Target, an RNA-binding protein from Hyphomicrobiales: MGNERQRIDKWLWHARIVRTRSDAARLVEAGHTRVNGQRVTAPGHALRLGDVVTVALDRSVRVIEVAGFCERRGSPRDAVVTYRSLEPGA

Starting design, an 80-residue minibinder: SALSKAADEALLRGEGSSKAQIEARLAELEAQGYSKERVKDAELAAMQKLEKKLSDSGKDMSTERFVELVMDYINEYLNQ

This is the structural model for those sequences.
Amino acid sequence: MGNERQRIDKWLWHARIVRTRSDAARLVEAGHTRVNGQRVTAPGHALRLGDVVTVALDRSVRVIEVAGFCERRGSPRDAVVTYRSLEPGA
Amino acid sequence: SALSKAADEALLRGEGSSKAQIEARLAELEAQGYSKERVKDAELAAMQKLEKKLSDSGKDMSTERFVELVMDYINEYLNQ
């Protein structure tokens, strides 16, 4: 059962980068995300494992490698397994 | 609050964001005579270099520093 791709808006929400699915879509539509250096404005853009997503937030920029996909939004622990560059432990 | 809502709307419109600053610089480069294609290539190269550095470090950076590095890497590319 391969979850080999997921929409960028859904992934941002599952990974807890944004609080709501709607905010994720709007952030993408506003042009604040890139995939492998290319600006992406389509909230349905399909991510692949290994893609590098750049997210320009209010005061910071996050650079995150896609490490996995969940079929539904899980716990914060499940969110950690969807990306590599943001380790929750110190 | 009204300030929080105004900040969210400004972000969605791109005001004060890295997007707006980067787009303004790209437009300046085109006005200086660089082709659109070369400006796009420079931006992509800059982003990919930045992504490698940030991904390897595991650290986020401030919007100001991000924009500064993007501009530096664009200039590096164009001066080769």

The target site combines hydrophobic strand residues (Val52, Val61, Val63) with several arginines (Arg34, Arg39, Arg59, Arg62), a loop around Gly37 and a helix carrying Arg26 and Leu27. All structures and binding effects here come from computation, not measurement.

Each step makes substitutions in the reference, the best binder so far, and is compared with it.

## Step 1

Binder Asp60 forms a salt bridge with target Arg62, and binder Phe66 rests on target Thr54 and Val61. Are Asp60→Leu and Phe66→Leu tolerated without loss of affinity?

Result: No, much of the predicted affinity is lost. No reliable bound structure emerges, so contacts cannot show which substitution is responsible.

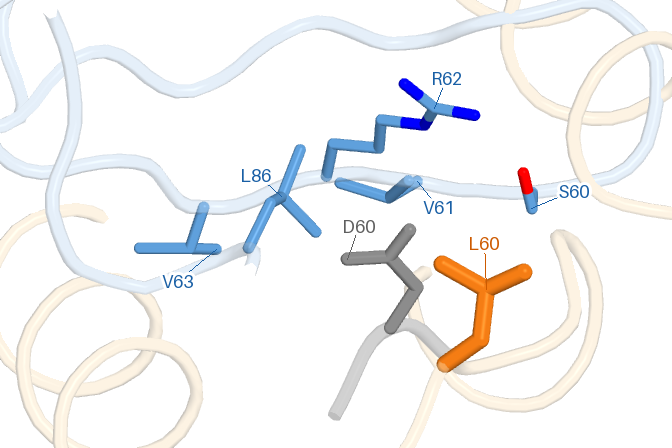
Asp60→Leu overlaid on the reference pose near target Arg62, with the old side chain gray, the new one orange and target residues blue. Throughout, dashed lines are the polar contacts of just the one model drawn; the text follows the consensus of the predictions, so the two can differ.

## Step 2

Binder Met47, in helix 3, lies against target Arg34 and Gly37. What happens to affinity when Met47→Arg is introduced with Asp60→Ser, at the loop position paired with target Arg62?

Result: Predicted affinity falls. Ser60 loses the salt bridge, and Arg47 sits close to target Arg34, where like charges probably repel. Either could contribute.

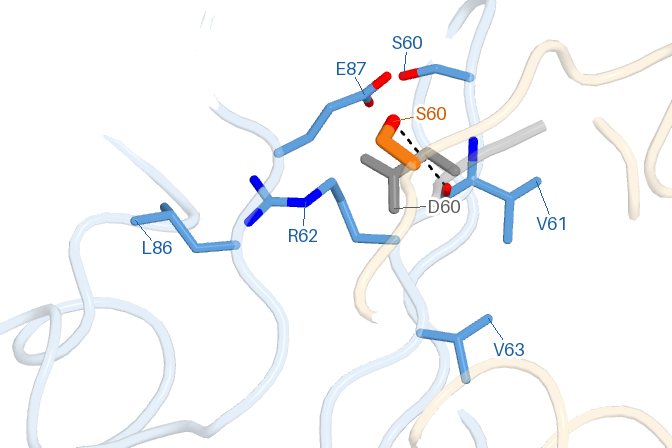
Asp60→Ser beside target Ser60, Val61 and Arg62.

## Step 3

Binder Leu11 contacts target Leu27 and His32, while binder Lys19 lies along target Ala30, Gly31 and His32. Up, down or flat: how do Leu11→Asn and Lys19→Gln affect binding?

Result: Down, by prediction. Gln19 keeps most of the old packing, but Asn11 leaves both its partners, so lost hydrophobic contact is a plausible cause.

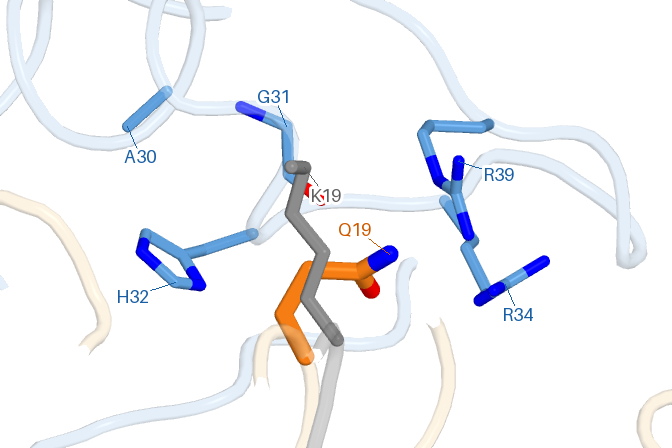
Lys19→Gln near target Ala30, Gly31 and His32.

## Step 4

Gly58, in a binder loop, only grazes target Ser85. Could Gly58→His give a tighter hold?

Result: No, the modelled hold stays similar. His58 merely brushes target Leu86 and Glu87, apparently too lightly to matter, and is not kept.

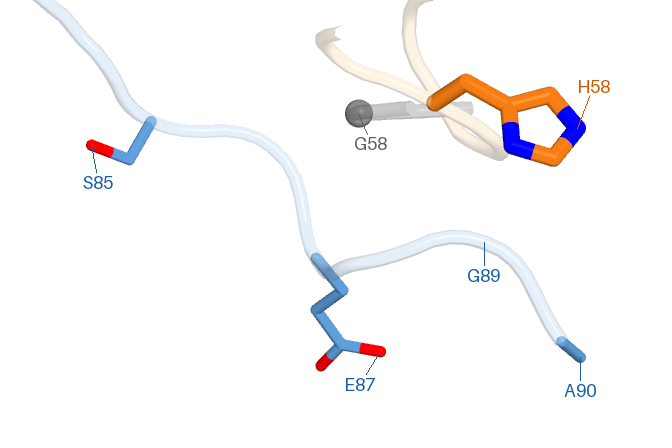
Gly58→His near target Ser85 and Glu87.

## Step 5

Binder Leu12 leans on target Arg26, and binder Phe66 on target Thr54 and Val61. Are Leu12→Ile and Phe66→Leu tolerated?

Result: No, predicted affinity drops sharply, and the binder's placement becomes uncertain. Phe66→Leu also featured in step 1, which casts suspicion on it without isolating it.

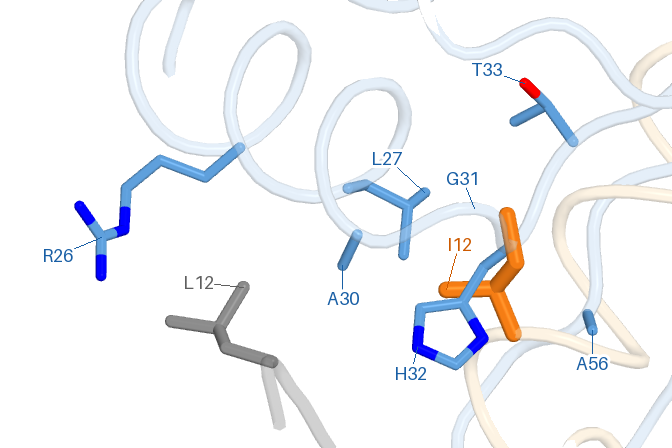
Leu12→Ile overlaid on the reference pose near target Arg26 and Leu27.

## Step 6

Lys19, in binder helix 2, touches target Ala30, Gly31 and His32. What happens to affinity with Lys19→Glu?

Result: Predicted affinity rises, and this variant becomes the reference. Glu19 forms salt bridges with target Arg34 and Arg39, and binder Glu23 also pairs with that Arg39. A negative charge probably suits this basic patch better than lysine or neutral glutamine.

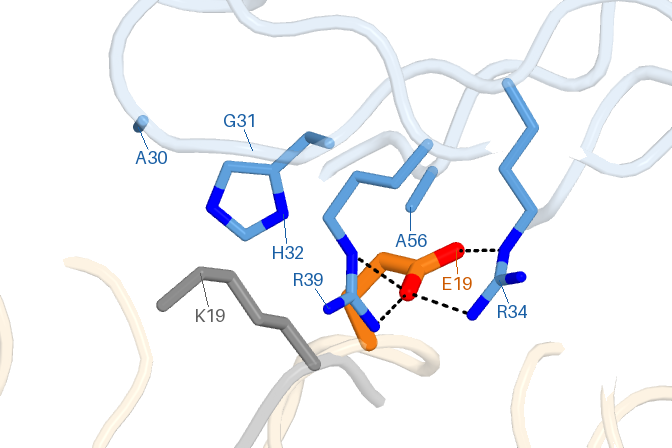
Lys19→Glu with target His32, Arg34 and Arg39.

## Step 7

Binder Leu54 sits against target Val63, and binder Thr63 hydrogen-bonds to the backbone of target Arg59 and Ser60. Do Leu54→Arg and Thr63→Tyr send binding up, down or leave it flat?

Result: Far down in the prediction, with no dependable pose. A charge on a hydrophobic contact or a bulky ring against the backbone could each be responsible.

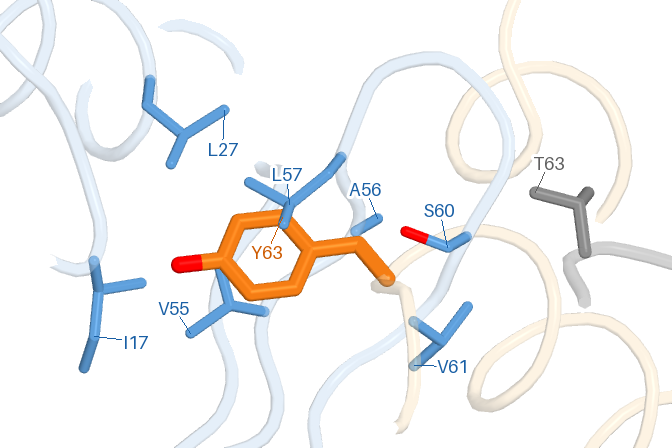
Thr63→Tyr overlaid on the reference pose near target Leu57, Ser60 and Val61.

## Step 8

Binder Met47 contacts target Arg34 and Gly37. Could Met47→Leu tighten the hold?

Result: No, the predicted hold is much looser. Leu47 touches the same residues, but binder Glu19 loses its salt bridges to target Arg34 and Arg39, despite gaining a hydrogen bond to target His32. Unbranched methionine may let this charged network settle in a way leucine does not.

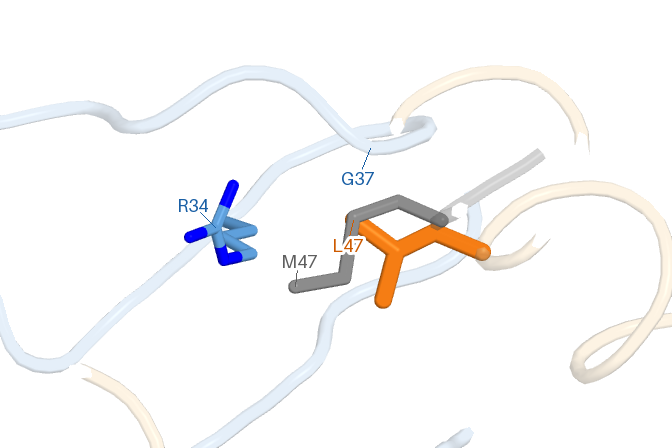
Met47→Leu beside target Arg34 and Gly37.

## Step 9

Binder Glu23 pairs with target Arg39, while binder Asp56, in helix 3, has no lasting target contact. Are Glu23→Asp and Asp56→Pro tolerated?

Result: Yes, and predicted affinity even improves, so both join the reference. Binder Asp23 keeps the salt bridge, and Pro56 skims target Ser85 and Leu86. These small contact changes do not explain the gain.

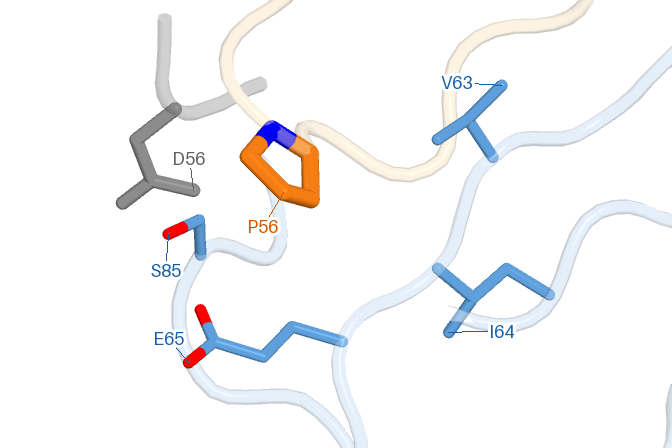
Asp56→Pro near target Glu65 and Ser85, with the old binder overlaid on the new pose.

## Step 10

Binder Ser4 touches target Arg19. Binder Glu51 fits against target Asn36 and Val52 and hydrogen-bonds to the backbone of target Gly37. What happens to affinity with Ser4→Trp and Glu51→Phe?

Result: Computed affinity falls steeply, and no trustworthy complex is found. Either large ring might crowd the interface.

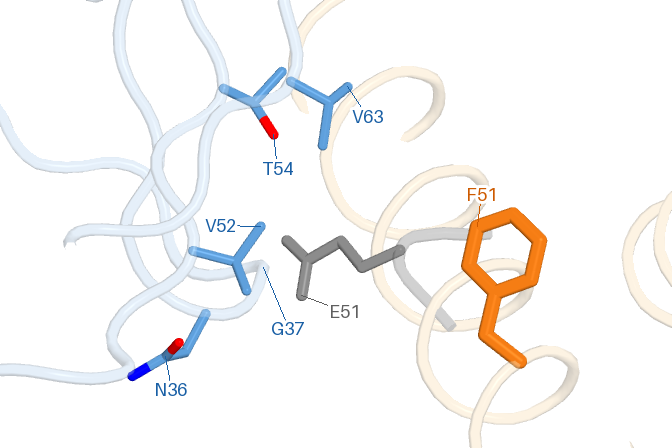
Glu51→Phe overlaid on the reference pose near target Asn36, Gly37 and Val52.

## Step 11

Ser1, at the binder's tip, makes no consistent target contact. Up, down or flat: how does Ser1→Glu affect binding?

Result: Flat, as modelled. Glu1 also finds no partner, and although binder Leu69 now touches target Pro88, the reference stays unchanged.

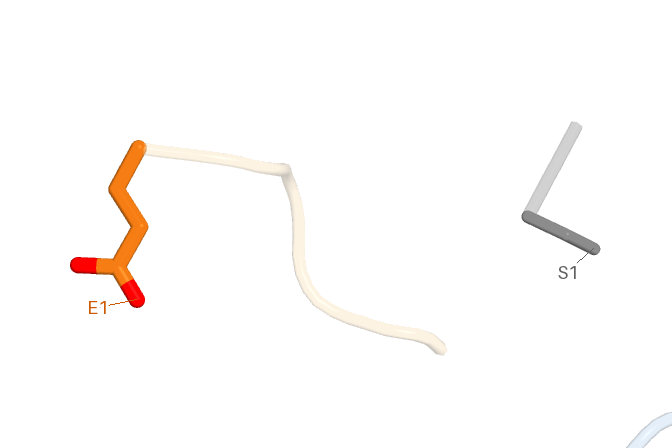
Ser1→Glu, with the old binder overlaid on the new pose and no target residue close enough to draw.

## Step 12

Binder Ala10 makes a backbone hydrogen bond to target His32, and binder Phe66 covers target Thr54 and Val61. Could Ala10→Lys with Phe66→Met strengthen the hold?

Result: No, a far looser hold is predicted. The binder shifts, and neither new residue keeps steady contact with the target. Every replacement of Phe66 so far accompanies a large loss, suggesting that its ring matters, though none is tested alone.

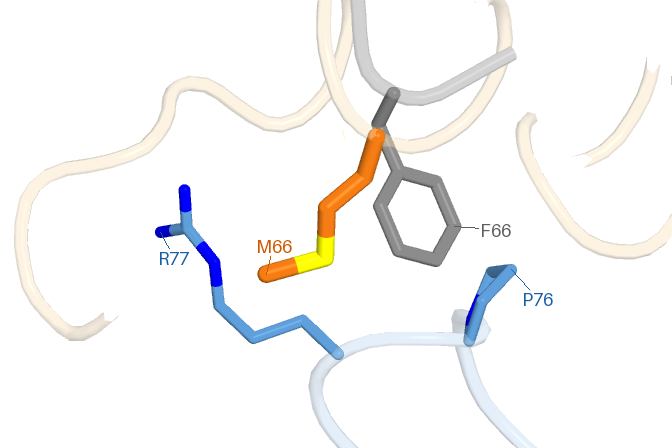
Phe66→Met with target Pro76 and Arg77, the old binder overlaid on the new pose.

## Step 13

Binder Leu3 nestles against target Ile17, Val18 and Leu57, while binder Gly58 has no stable partner. Are Leu3→Gln and Gly58→Leu tolerated?

Result: No, expected affinity drops heavily, with no convincing pose. Glutamine may spoil a hydrophobic contact, or leucine may strain the binder's loop, although histidine was tolerated there.

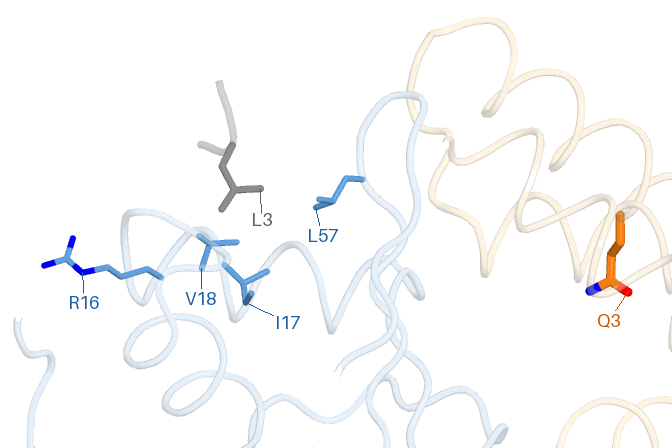
Leu3→Gln overlaid on the reference pose near target Ile17, Val18 and Leu57.

## Step 14

Binder Ser4 meets target Arg19, and binder Gln48 hydrogen-bonds to the backbone of target Asn36. What happens to affinity with Ser4→Trp and Gln48→Asn?

Result: Predicted affinity holds steady, and neither is kept. Trp4 settles on target Leu57, while the shorter Asn48 loses the hydrogen bond. Since tryptophan can fit here, Glu51→Phe becomes the likelier cause of the loss in step 10.

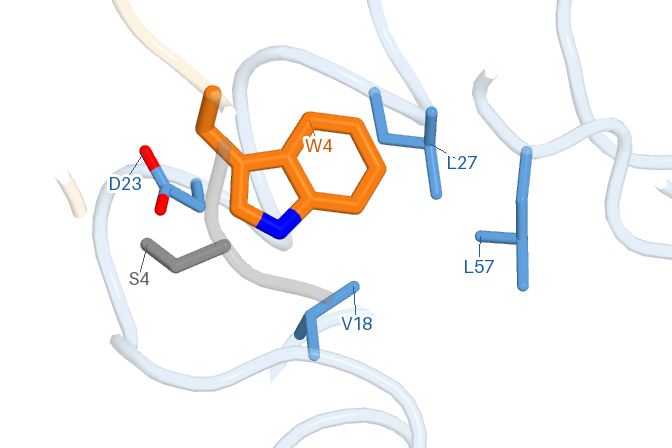
Ser4→Trp near target Val18 and Leu57, with the old binder overlaid on the new pose.

## Step 15

In the binder's loops, Gly14 grazes target His32, and Met61 pairs backbone to backbone with target Val61. Up, down or flat: how does binding respond to Gly14→Thr and Met61→Gln?

Result: Sharply down, by prediction, and the binder cannot be placed reliably. The old contacts offer no clear explanation, though either substitution could reshape its loop.

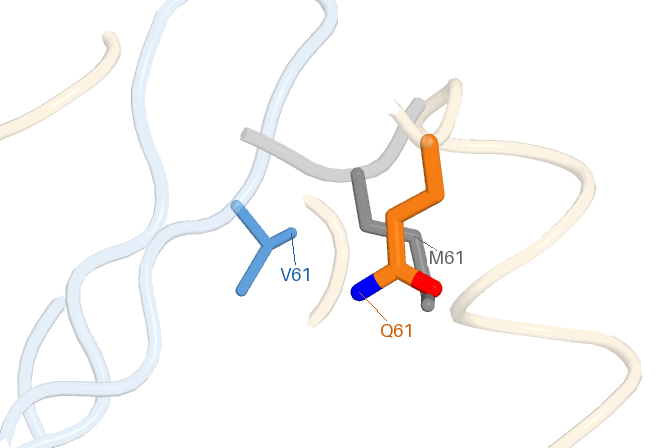
Met61→Gln overlaid on the reference pose beside target Val61.

## Step 16

Binder Glu51 contacts target Asn36, Gly37 and Val52. Could Glu51→Leu give a tighter hold?

Result: No, the computed hold stays similar, and the reference keeps glutamate. Leu51 still lies against target Asn36 and Val52, but binder positions 48 and 51 lose their hydrogen bonds to the target backbone. Fit may matter more than charge here.

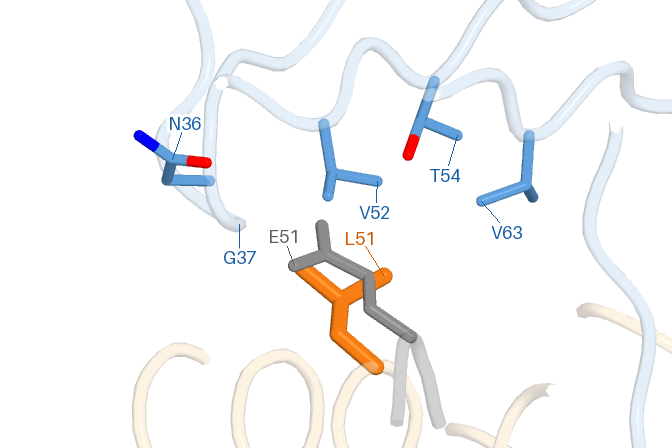
Glu51→Leu among target Asn36, Gly37 and Val52.

## Step 17

Leu44, in binder helix 3, rests on target Gly37 and Gln38. Is Leu44→Asn tolerated?

Result: Yes, with predicted affinity about unchanged, though it is not carried forward. Asn44 hydrogen-bonds to target Gln38, perhaps offsetting the loss of the packing and of binder Gln48's hydrogen bond.

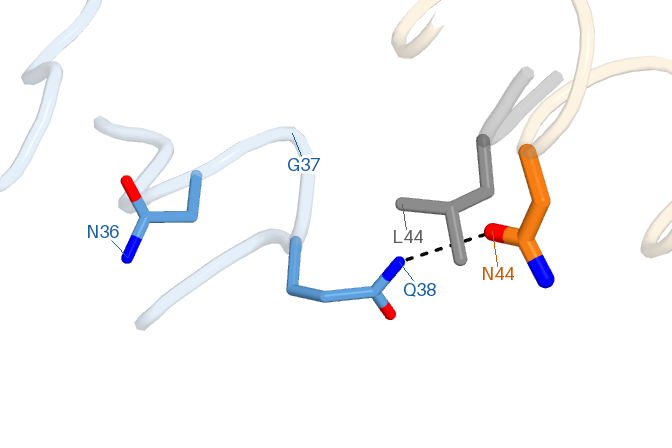
Leu44→Asn beside target Asn36, Gly37 and Gln38.

## Step 18

Binder Ser55 brushes target Ser85. Binder Asp60 lies against target Ser60 and forms a salt bridge with target Arg62. What happens to affinity with Ser55→Ala and Asp60→Glu?

Result: Predicted affinity rises, and both enter the reference. Ala55 meets target Val52, while Glu60 keeps the packing but not the salt bridge, which therefore seems dispensable. The new hydrophobic contact may help, but the two effects cannot be separated.

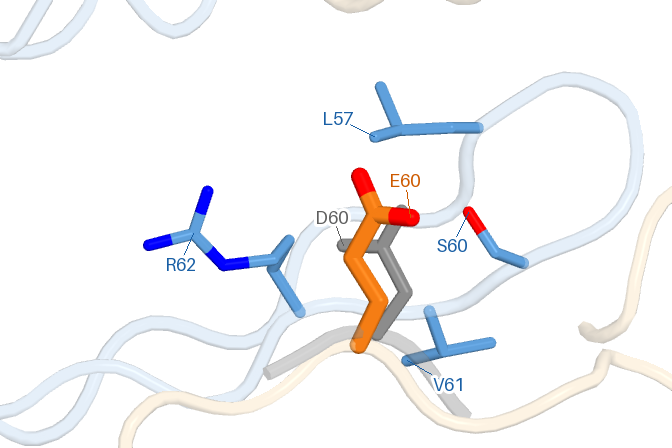
Asp60→Glu beside target Ser60, Val61 and Arg62.

## Step 19

Binder Glu51 now fits among target Asn36, Val52 and Val63, hydrogen-bonding to target Thr54 and the Gly37 backbone. Up, down or flat: how does Glu51→Tyr affect binding?

Result: Far down in the prediction, with no credible pose. Given the results with phenylalanine and leucine, this space is probably too tight for an aromatic ring.

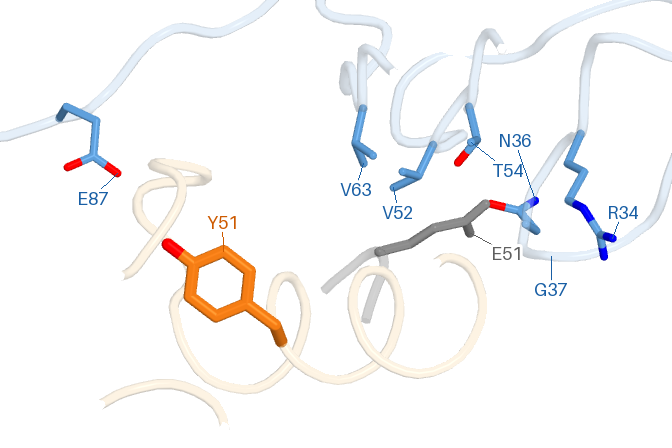
Glu51→Tyr overlaid on the reference pose near target Asn36, Val52, Thr54 and Val63.

## What the target wants

The best design overall comes from step 18 and is predicted to bind far better than the start. It carries Lys19→Glu, Glu23→Asp, Ser55→Ala, Asp56→Pro and Asp60→Glu.

Final sequence: SALSKAADEALLRGEGSSEAQIDARLAELEAQGYSKERVKDAELAAMQKLEKKLAPSGKEMSTERFVELVMDYINEYLNQ

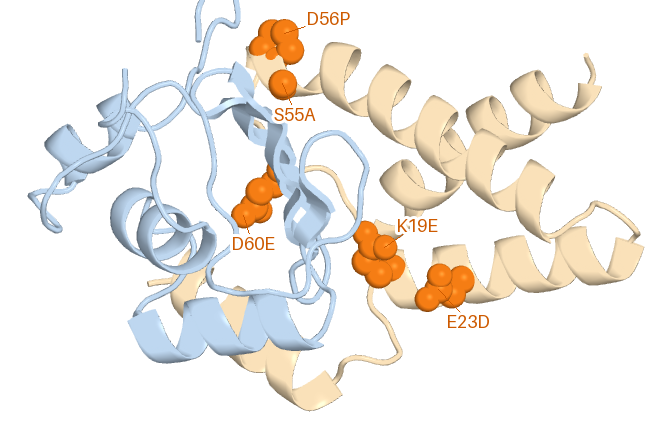
The final complex, with the target pale blue, the binder pale orange and side chains that differ from the start as orange spheres.

The predictions favor acidic binder residues at 19, 23 and 43, facing target Arg34 and Arg39, with methionine at 47 alongside. Glu19 and Met47 have the clearest support, since each position was tested alone.

Along the target's strands, the favored binder places Leu54 on Val63, Ala55 on Val52 and Phe66 on Val61. Binder Met61 and Thr63 pair with the target backbone, and binder Leu11 covers target Leu27. Evidence for these positions comes from paired substitutions and is less certain. Binder position 51 appears to need a medium-sized side chain, such as glutamate or leucine, while positions 1, 4, 44 and 48 allow some variation.

The predictions argue against positive charge beside target Arg34, leucine at binder position 47 and aromatic rings at 51. More tentatively, they discourage replacing binder Phe66 or putting polar residues in place of the binder's leucines at 3, 11 and 54.